# Interface changes in a minibinder designed against FabZ

The target was the 3-hydroxyacyl-[acyl-carrier-protein] dehydratase FabZ from Lactobacillaceae, an enzyme of bacterial fatty acid synthesis. The site combined helices, strands and loops rich in aromatic and aliphatic side chains, with a few charged residues among them.

Target sequence: MKPAVNDVIPQRYPFEMIDKFIDVQPGVSASAIKLISINEWFFANQTSSRLALPRPIMIEAMAQTGVAAILSIPENKGKNVFFGGIKNATFQDDFRPGDKLEFEVVMKKLKRNIGLGHGTIHRDGQSICEADLIFAVE

Starting binder, 63 residues: MKLKLTIDSKDPRMPIALNSGSKYVSDSDTGITKEDLIQLSRLLSPLKDDFDITVELEEIEDN

All structures and outcomes here were computed, and none was measured in an experiment. Each design was made from, and compared with, the best one so far, called the baseline.

## The binder's loops and helix

Design 1 combined S20M, I32L, F51Y and D52N. In the starting binder, Ser20 touched target Phe82, Ile32 lay against target Pro56 and Ile86, Phe51 met target Tyr13 and Pro14, and Asp52 had no stable contact. The design ranked better and became the baseline. Met20 stayed on target Phe82, Leu32 exchanged target Pro56 for Phe91, Tyr51 added target Phe15, and Asn52 remained free. Better nonpolar packing was a plausible cause, although no change was isolated.

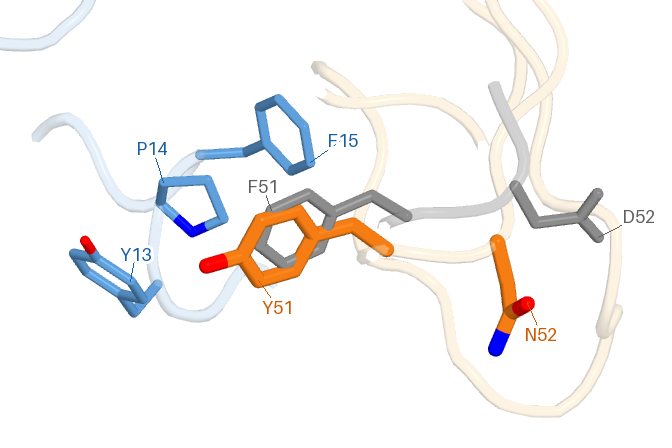
F51Y and D52N are shown with target Tyr13, Pro14 and Phe15, with old side chains in gray, new ones in orange and target residues in blue. Throughout, dashed lines are the polar contacts of just the one model drawn; a bond that most other predictions lack is treated as absent in the text.

Design 2 carried L18I, K23R, L43E and I53G. Binder Leu18 and Lys23 only grazed the target, whereas Leu43 rested on target Trp41, Phe42 and Pro54, and Ile53 on target Phe15. Predicted binding was reduced. Glu43 hydrogen bonded to the target backbone from Ala44 to Gln46, Gly53 and Arg23 made no lasting contact, and Ile18 stayed marginal. The new bonds may not have repaid the cost of placing a charge against aromatic rings and removing a nonpolar side chain.

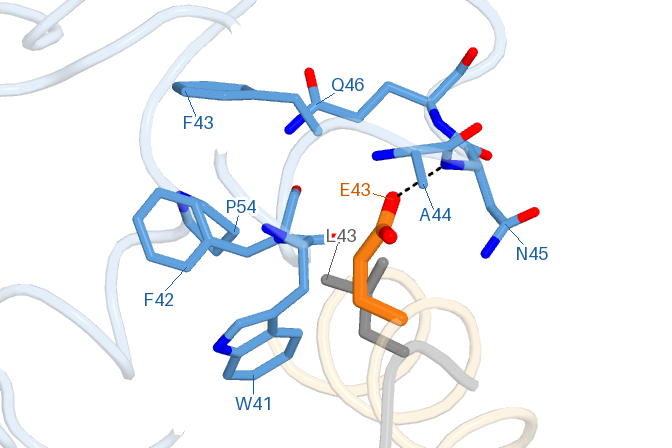
L43E is shown with target Trp41 through Gln46 and Pro54.

Design 3 paired I16L with L32F. In the baseline, Ile16 touched target Phe15, and Leu32 touched target Ile86 and Phe91. Predicted binding was essentially unchanged, and neither change was kept. Leu16 met target Ala63 and Val67 and bonded through its backbone to target Glu60, while Phe32 added target Arg55, Pro56 and Ile59. Both positions appeared to tolerate another hydrophobic residue, but the wider contact brought no net gain.

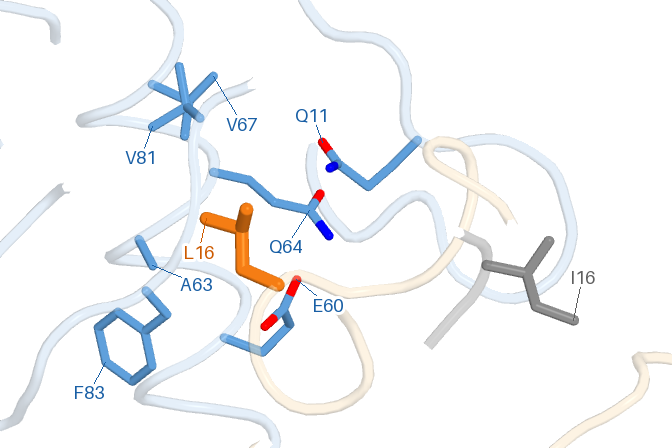
I16L is shown near target Glu60, Ala63 and Val67, with the old binder laid onto the new pose.

Design 4 introduced D29N, T30S, D36N and L43I. Binder Asp29 and Thr30 paired with the backbone of target Asn88 and Ala89, and Thr30 also touched target Ile86. Binder Asp36 lay on target Arg55 and Pro56, and Leu43 on the target's Trp41 patch. The set was predicted to impair binding. The backbone bonds survived and Ile43 added target Ile57, but Ser30 lost target Ile86 and Asn36 lost target Arg55. Removing the threonine methyl group, or the negative charge beside an arginine, could explain the decline.

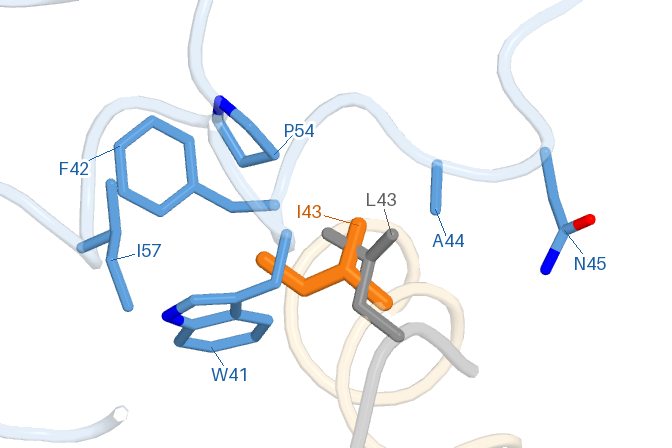
L43I is shown with target Trp41, Phe42, Pro54 and Ile57.

## The target's strands and neighboring helices

Design 5 comprised A17F, S22Y, T30W and Q39L. Binder Ala17 and Ser22 brushed target Gln11 and Phe83, respectively; Thr30 engaged target Ile86 and Ala89, and Gln39 touched target Pro54. It ranked worse. Phe17 reached target Glu60 and Phe83, Tyr22 met target Gly84, and Leu39 kept the existing contact. However, binder positions 29 and 30 both lost their backbone hydrogen bonds, suggesting that the bulky tryptophan disturbed this pairing.

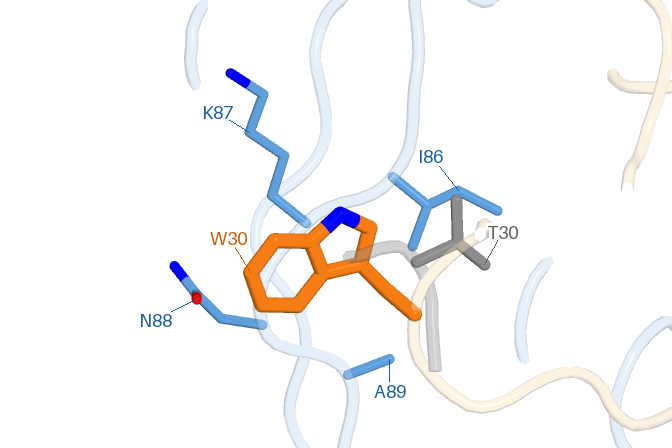
T30W is shown with target Ile86, Lys87, Asn88 and Ala89.

Design 6 made the changes Y24F and D50K. Binder Tyr24 lay against target Ile59 and Phe83 and hydrogen bonded to target Glu60, while Asp50 had no regular partner. The design ranked about the same, and the baseline was retained. Phe24 moved to target Ile86, and Lys50 stayed out of contact. The tyrosine's hydrogen bond therefore seemed dispensable, or its loss was offset by rearrangements nearby.

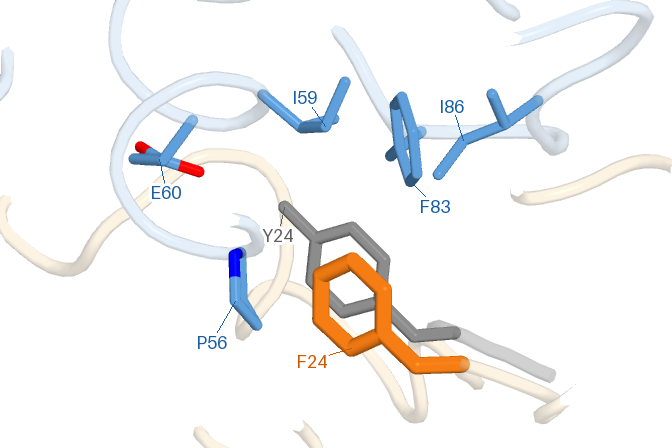
Y24F is shown with target Ile59, Glu60, Phe83 and Ile86.

Design 7 combined A17R, Q39M and L43F. Binder Ala17 had skimmed target Gln11, Gln39 had touched target Pro54, and Leu43 had covered target Trp41, Phe42 and Pro54. These changes were predicted to destabilize the complex. The binder shifted, and Arg17 met target Phe82 and formed a salt bridge with target Glu138. Met39 kept its contact, but Phe43 lost target Trp41, Leu32 lost target Ile86, and Tyr51 lost target Phe15. The lost packing probably outweighed the new ion pair.

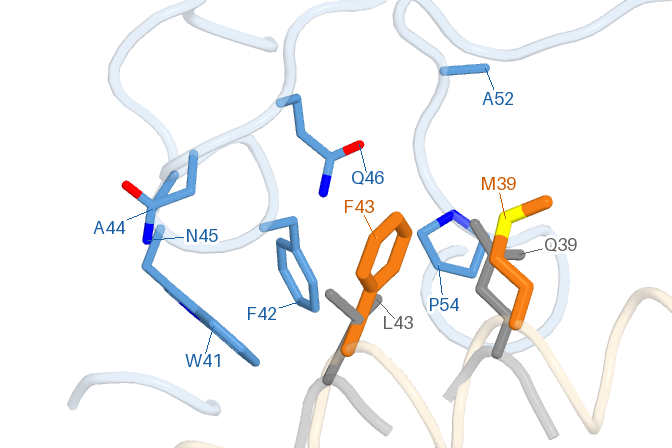
L43F and Q39M are shown with target Trp41, Phe42 and Pro54.

## The aromatic surface around target Phe15 and Trp41

Design 8 restored two starting residues through M20S and Y51F. Binder Met20 had contacted target Phe82, and Tyr51 had contacted target Tyr13, Pro14 and Phe15. Predicted binding was about the same, so the baseline stood. Ser20 made no stable contact, while Phe51 retained target Pro14 and Phe15. By inference, the gain in design 1 owed more to I32L or D52N, and only the first of those sites touched the target.

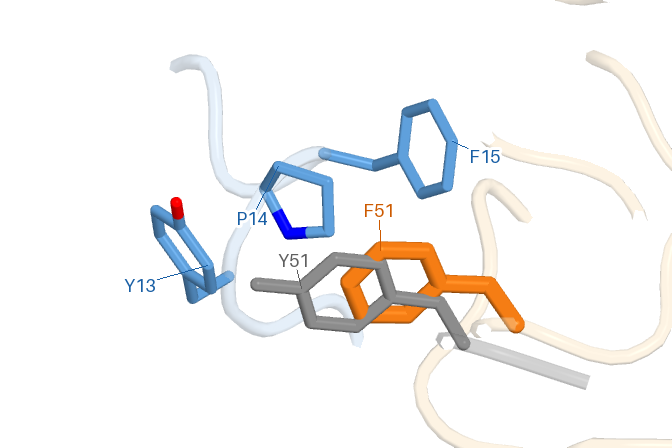
Y51F is shown with target Tyr13, Pro14 and Phe15.

Design 9 placed L43F, L44P and L47H in the binder helix. All three leucines had touched target Trp41, with Leu43 also on target Phe42 and Pro54, and Leu47 on target Phe15. The design ranked far worse. The binder could not be placed reliably, so its new contacts were unknown. Proline may have broken the helix, and the more polar histidine may have weakened its hydrophobic face.

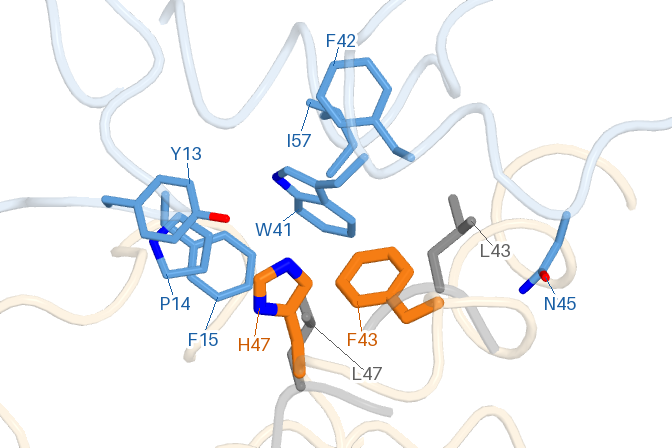
L43F and L47H are shown with target Phe15, Trp41 and Phe42.

Design 10 carried G21L, S22R, Q39Y and L47Q. Binder Gly21 had no consistent contact, Ser22 grazed target Phe83, Gln39 met target Pro54, and Leu47 spanned target Phe15 and Trp41. The combination was predicted to diminish binding. Tyr39 gained hydrogen bonds to target Gln46 and the Phe42 backbone, but Gln47 hardly reached the aromatic rings, and Leu21 and Arg22 found no partner. Loss of the leucine's packing was a likely contributor.

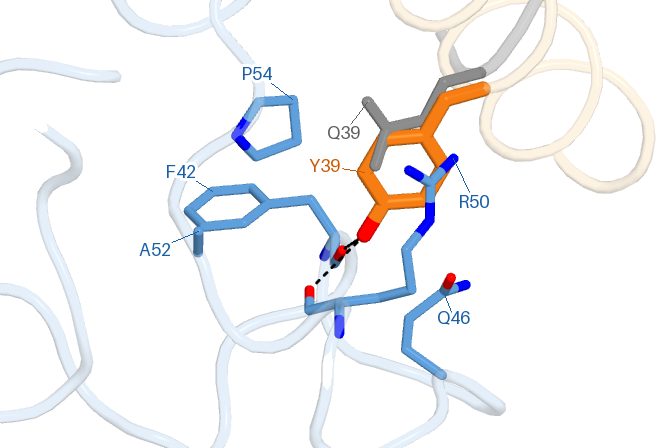
Q39Y is shown with target Phe42, Gln46 and Pro54.

Design 11 introduced A17T, T30L, Q39W and Y51W. Binder Ala17 lay marginally against target Gln11, Thr30 engaged target Ile86 and Ala89, Gln39 touched target Pro54, and Tyr51 covered target Tyr13 to Phe15. Predicted binding was greatly reduced. No dependable arrangement of the complex emerged, so contacts could not explain the result. Enlarging several interface residues at once may have crowded the site.

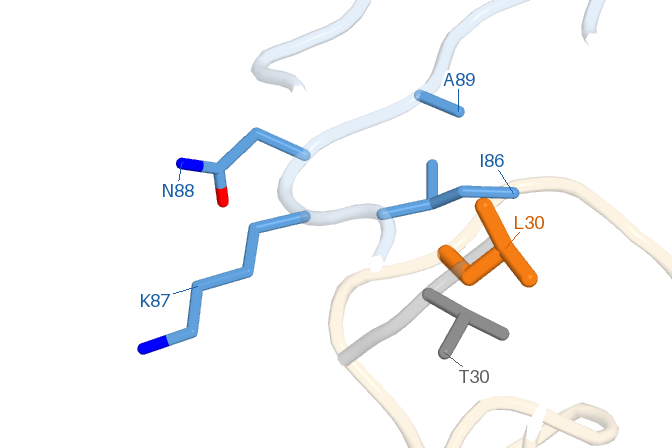
T30L is shown with target Ile86 through Ala89.

Design 12 comprised S22D, Y24T, L47F and Y51P. Binder Ser22 brushed target Phe83, and Tyr24 met target Ile59, Glu60 and Phe83. Binder Leu47 lay on target Phe15 and Trp41, and Tyr51 on target Tyr13 to Phe15. This design ranked worse. Asp22, Thr24 and Pro51 all lacked stable contacts, and Phe47 traded target Trp41 for Pro14. Removing aromatic packing from two separate patches was the likeliest cost, perhaps compounded by proline in the helix.

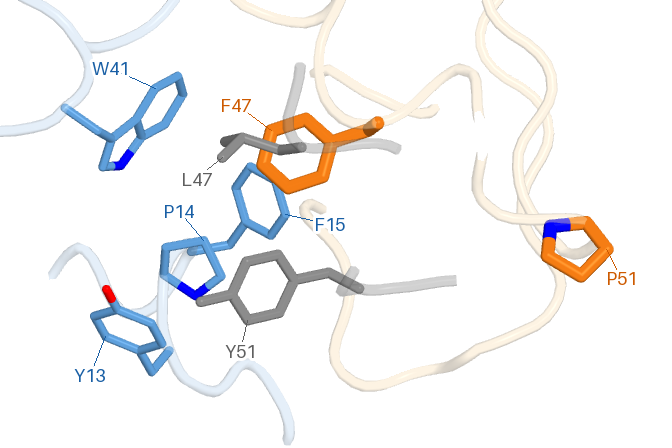
L47F and Y51P are shown with target Tyr13, Pro14, Phe15 and Trp41.

## The binder loop and strand facing target Glu60 and Phe83

Design 13 combined P15F, N19I, S22M and G31V. Binder Pro15 rested on target Pro10. The others made only glancing contacts: Asn19 with target Gln11, Val81 and Phe82, Ser22 with target Phe83, and Gly31 with target Ala89 and Phe91. The changes were predicted to impair binding severely, and no credible pose was obtained. Because proline and glycine have distinctive backbone preferences, replacing them may have distorted both binding loops.

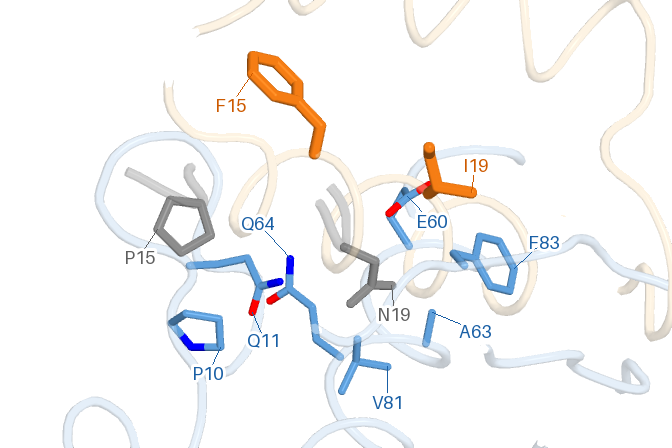
N19I and P15F are shown near target Pro10, Gln11 and Val81, with the variant laid onto the earlier design's pose.

Design 14 carried A17L, L44V and D50K. Binder Ala17 had only grazed target Gln11, Leu44 had touched target Trp41, and Asp50 had been free. Predicted binding was improved, and all three changes entered the baseline. Leu17 nestled against target Pro56, Ile59, Glu60 and Phe83 and bonded through its backbone to Glu60. Neighboring binder Ile16 gained target Gln11, Glu60 and Phe83, whereas Val44 and Lys50 made no lasting contact. Leucine filling this largely nonpolar recess was the probable cause, though it was not isolated. Phenylalanine had reached the same area in design 5, where accompanying changes may have masked any benefit.

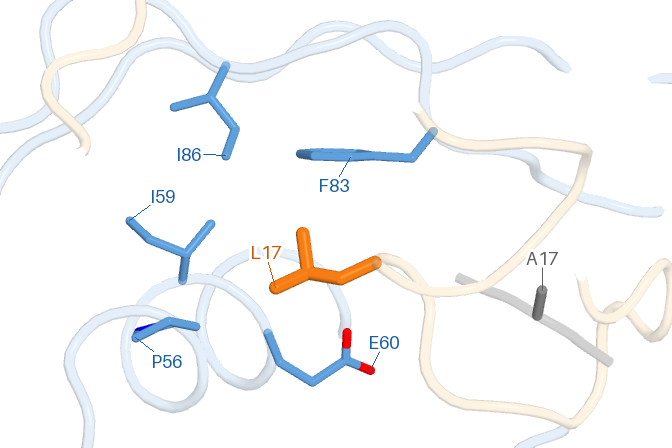
A17L is shown with target Pro56, Ile59, Glu60 and Phe83, with the old binder laid onto the new pose.

Design 15 paired Y24F with T54E. In the new baseline, Tyr24 touched target Phe83 and Ile86 and no longer bonded to target Glu60; Thr54 had no stable contact. The design ranked far better and became the baseline. Phe24 remained on target Phe83, now joined by binder Ser22, while Glu54 stayed free. Binder Thr30 gained a backbone bond to target Asn88, and Leu32 regained target Ile86. Y24F had brought no gain in design 6, so dropping the hydroxyl may have helped only once it lacked a partner. An indirect effect of T54E was also possible.

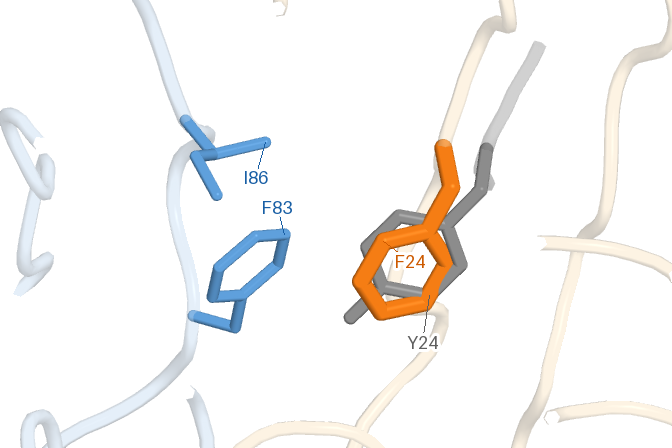
Y24F is shown with target Phe83 and Ile86.

Design 16 made the changes P12S and F24D. Binder Pro12 had lain against target Asn80 and Phe82, and Phe24 against target Phe83. The pair was predicted to destabilize the complex strongly. Ser12 formed a backbone hydrogen bond to target Gln11, but Asp24 lost contact, and binder Asn19, Met20 and Ser22 lost their hold on target Val81 to Phe83. A charge in place of the ring, a looser loop, or both probably released this segment.

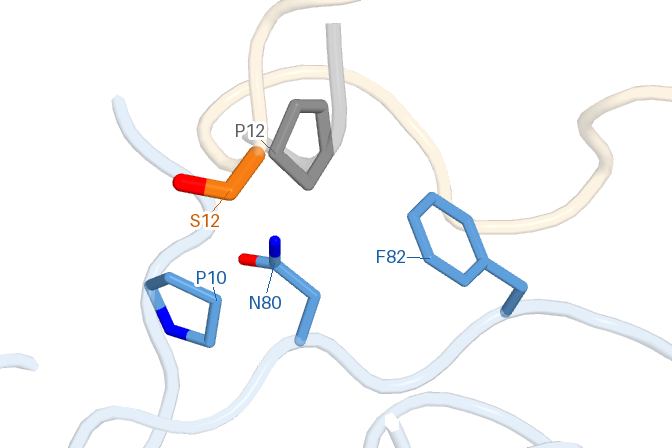
P12S is shown with target Pro10, Asn80 and Phe82.

Design 17 introduced R13E, S22T and L32E. Binder Arg13 sat near the like charge of target Arg12, Ser22 touched target Phe83, and Leu32 touched target Ile86. It ranked far worse. Thr22 kept its contact, but Glu13 and Glu32 scarcely reached the target. Binder Thr30 lost its backbone bonds, and Asp36 lost its salt bridge to target Arg55. A carboxylate at nonpolar position 32 likely dislodged the loop, outweighing any relief of repulsion at position 13.

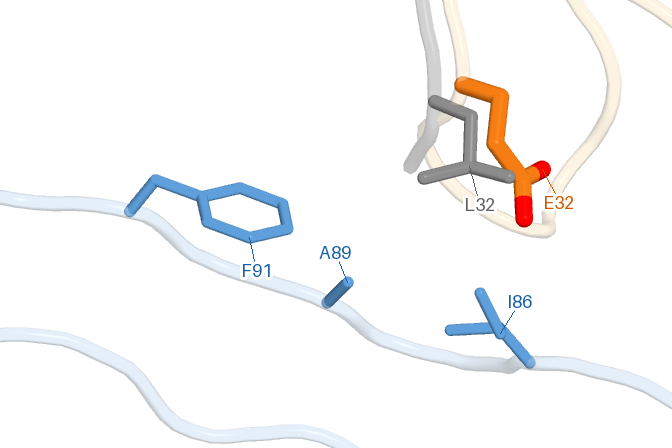
L32E is shown with target Ile86, Ala89 and Phe91.

## The interface as a whole

Design 15 was the best overall and ranked far better than the start, with a confidently predicted interface. It carried A17L, S20M, Y24F, I32L, L44V, D50K, F51Y, D52N and T54E.

Final sequence: MKLKLTIDSKDPRMPILLNMGSKFVSDSDTGLTKEDLIQLSRLVSPLKDKYNIEVELEEIEDN

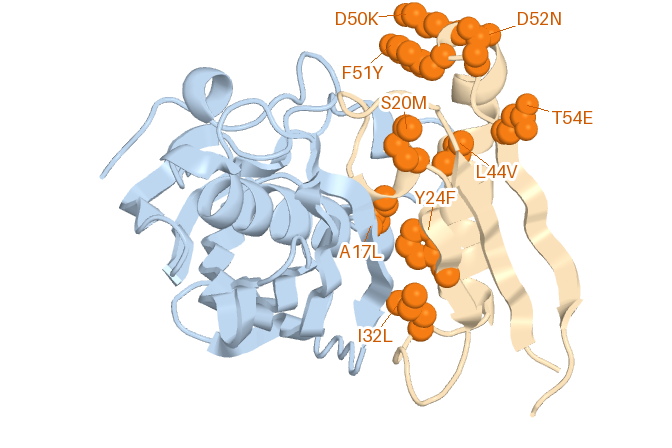
The final complex is shown with the target in pale blue, the binder in pale orange and side chains that differ from the start as orange spheres.

Because changes always came in groups, preferences at single positions remained inferences. The predictions favored aliphatic residues at binder positions 16 and 17, particularly leucine at 17, with their backbones bonded to target Glu60 and a phenylalanine at 24 against target Phe83. In the next loop, they favored binder Thr30 paired with the backbone of target Asn88 and Ala89, and a hydrophobic residue at 32 on target Ile86. Along the helix, they favored aspartate at 36 beside target Arg55, leucines at 43 and 47 on target Phe42, Trp41 and Phe15, and tyrosine or phenylalanine at 51.

The predictions disfavored acidic residues at binder positions 24, 32 and 43, polar residues at 47, bulky residues at 30, proline within the helix, and replacement of Pro12, Pro15 or Gly31. Designs that gained hydrogen bonds or a salt bridge while giving up nonpolar packing generally ranked worse.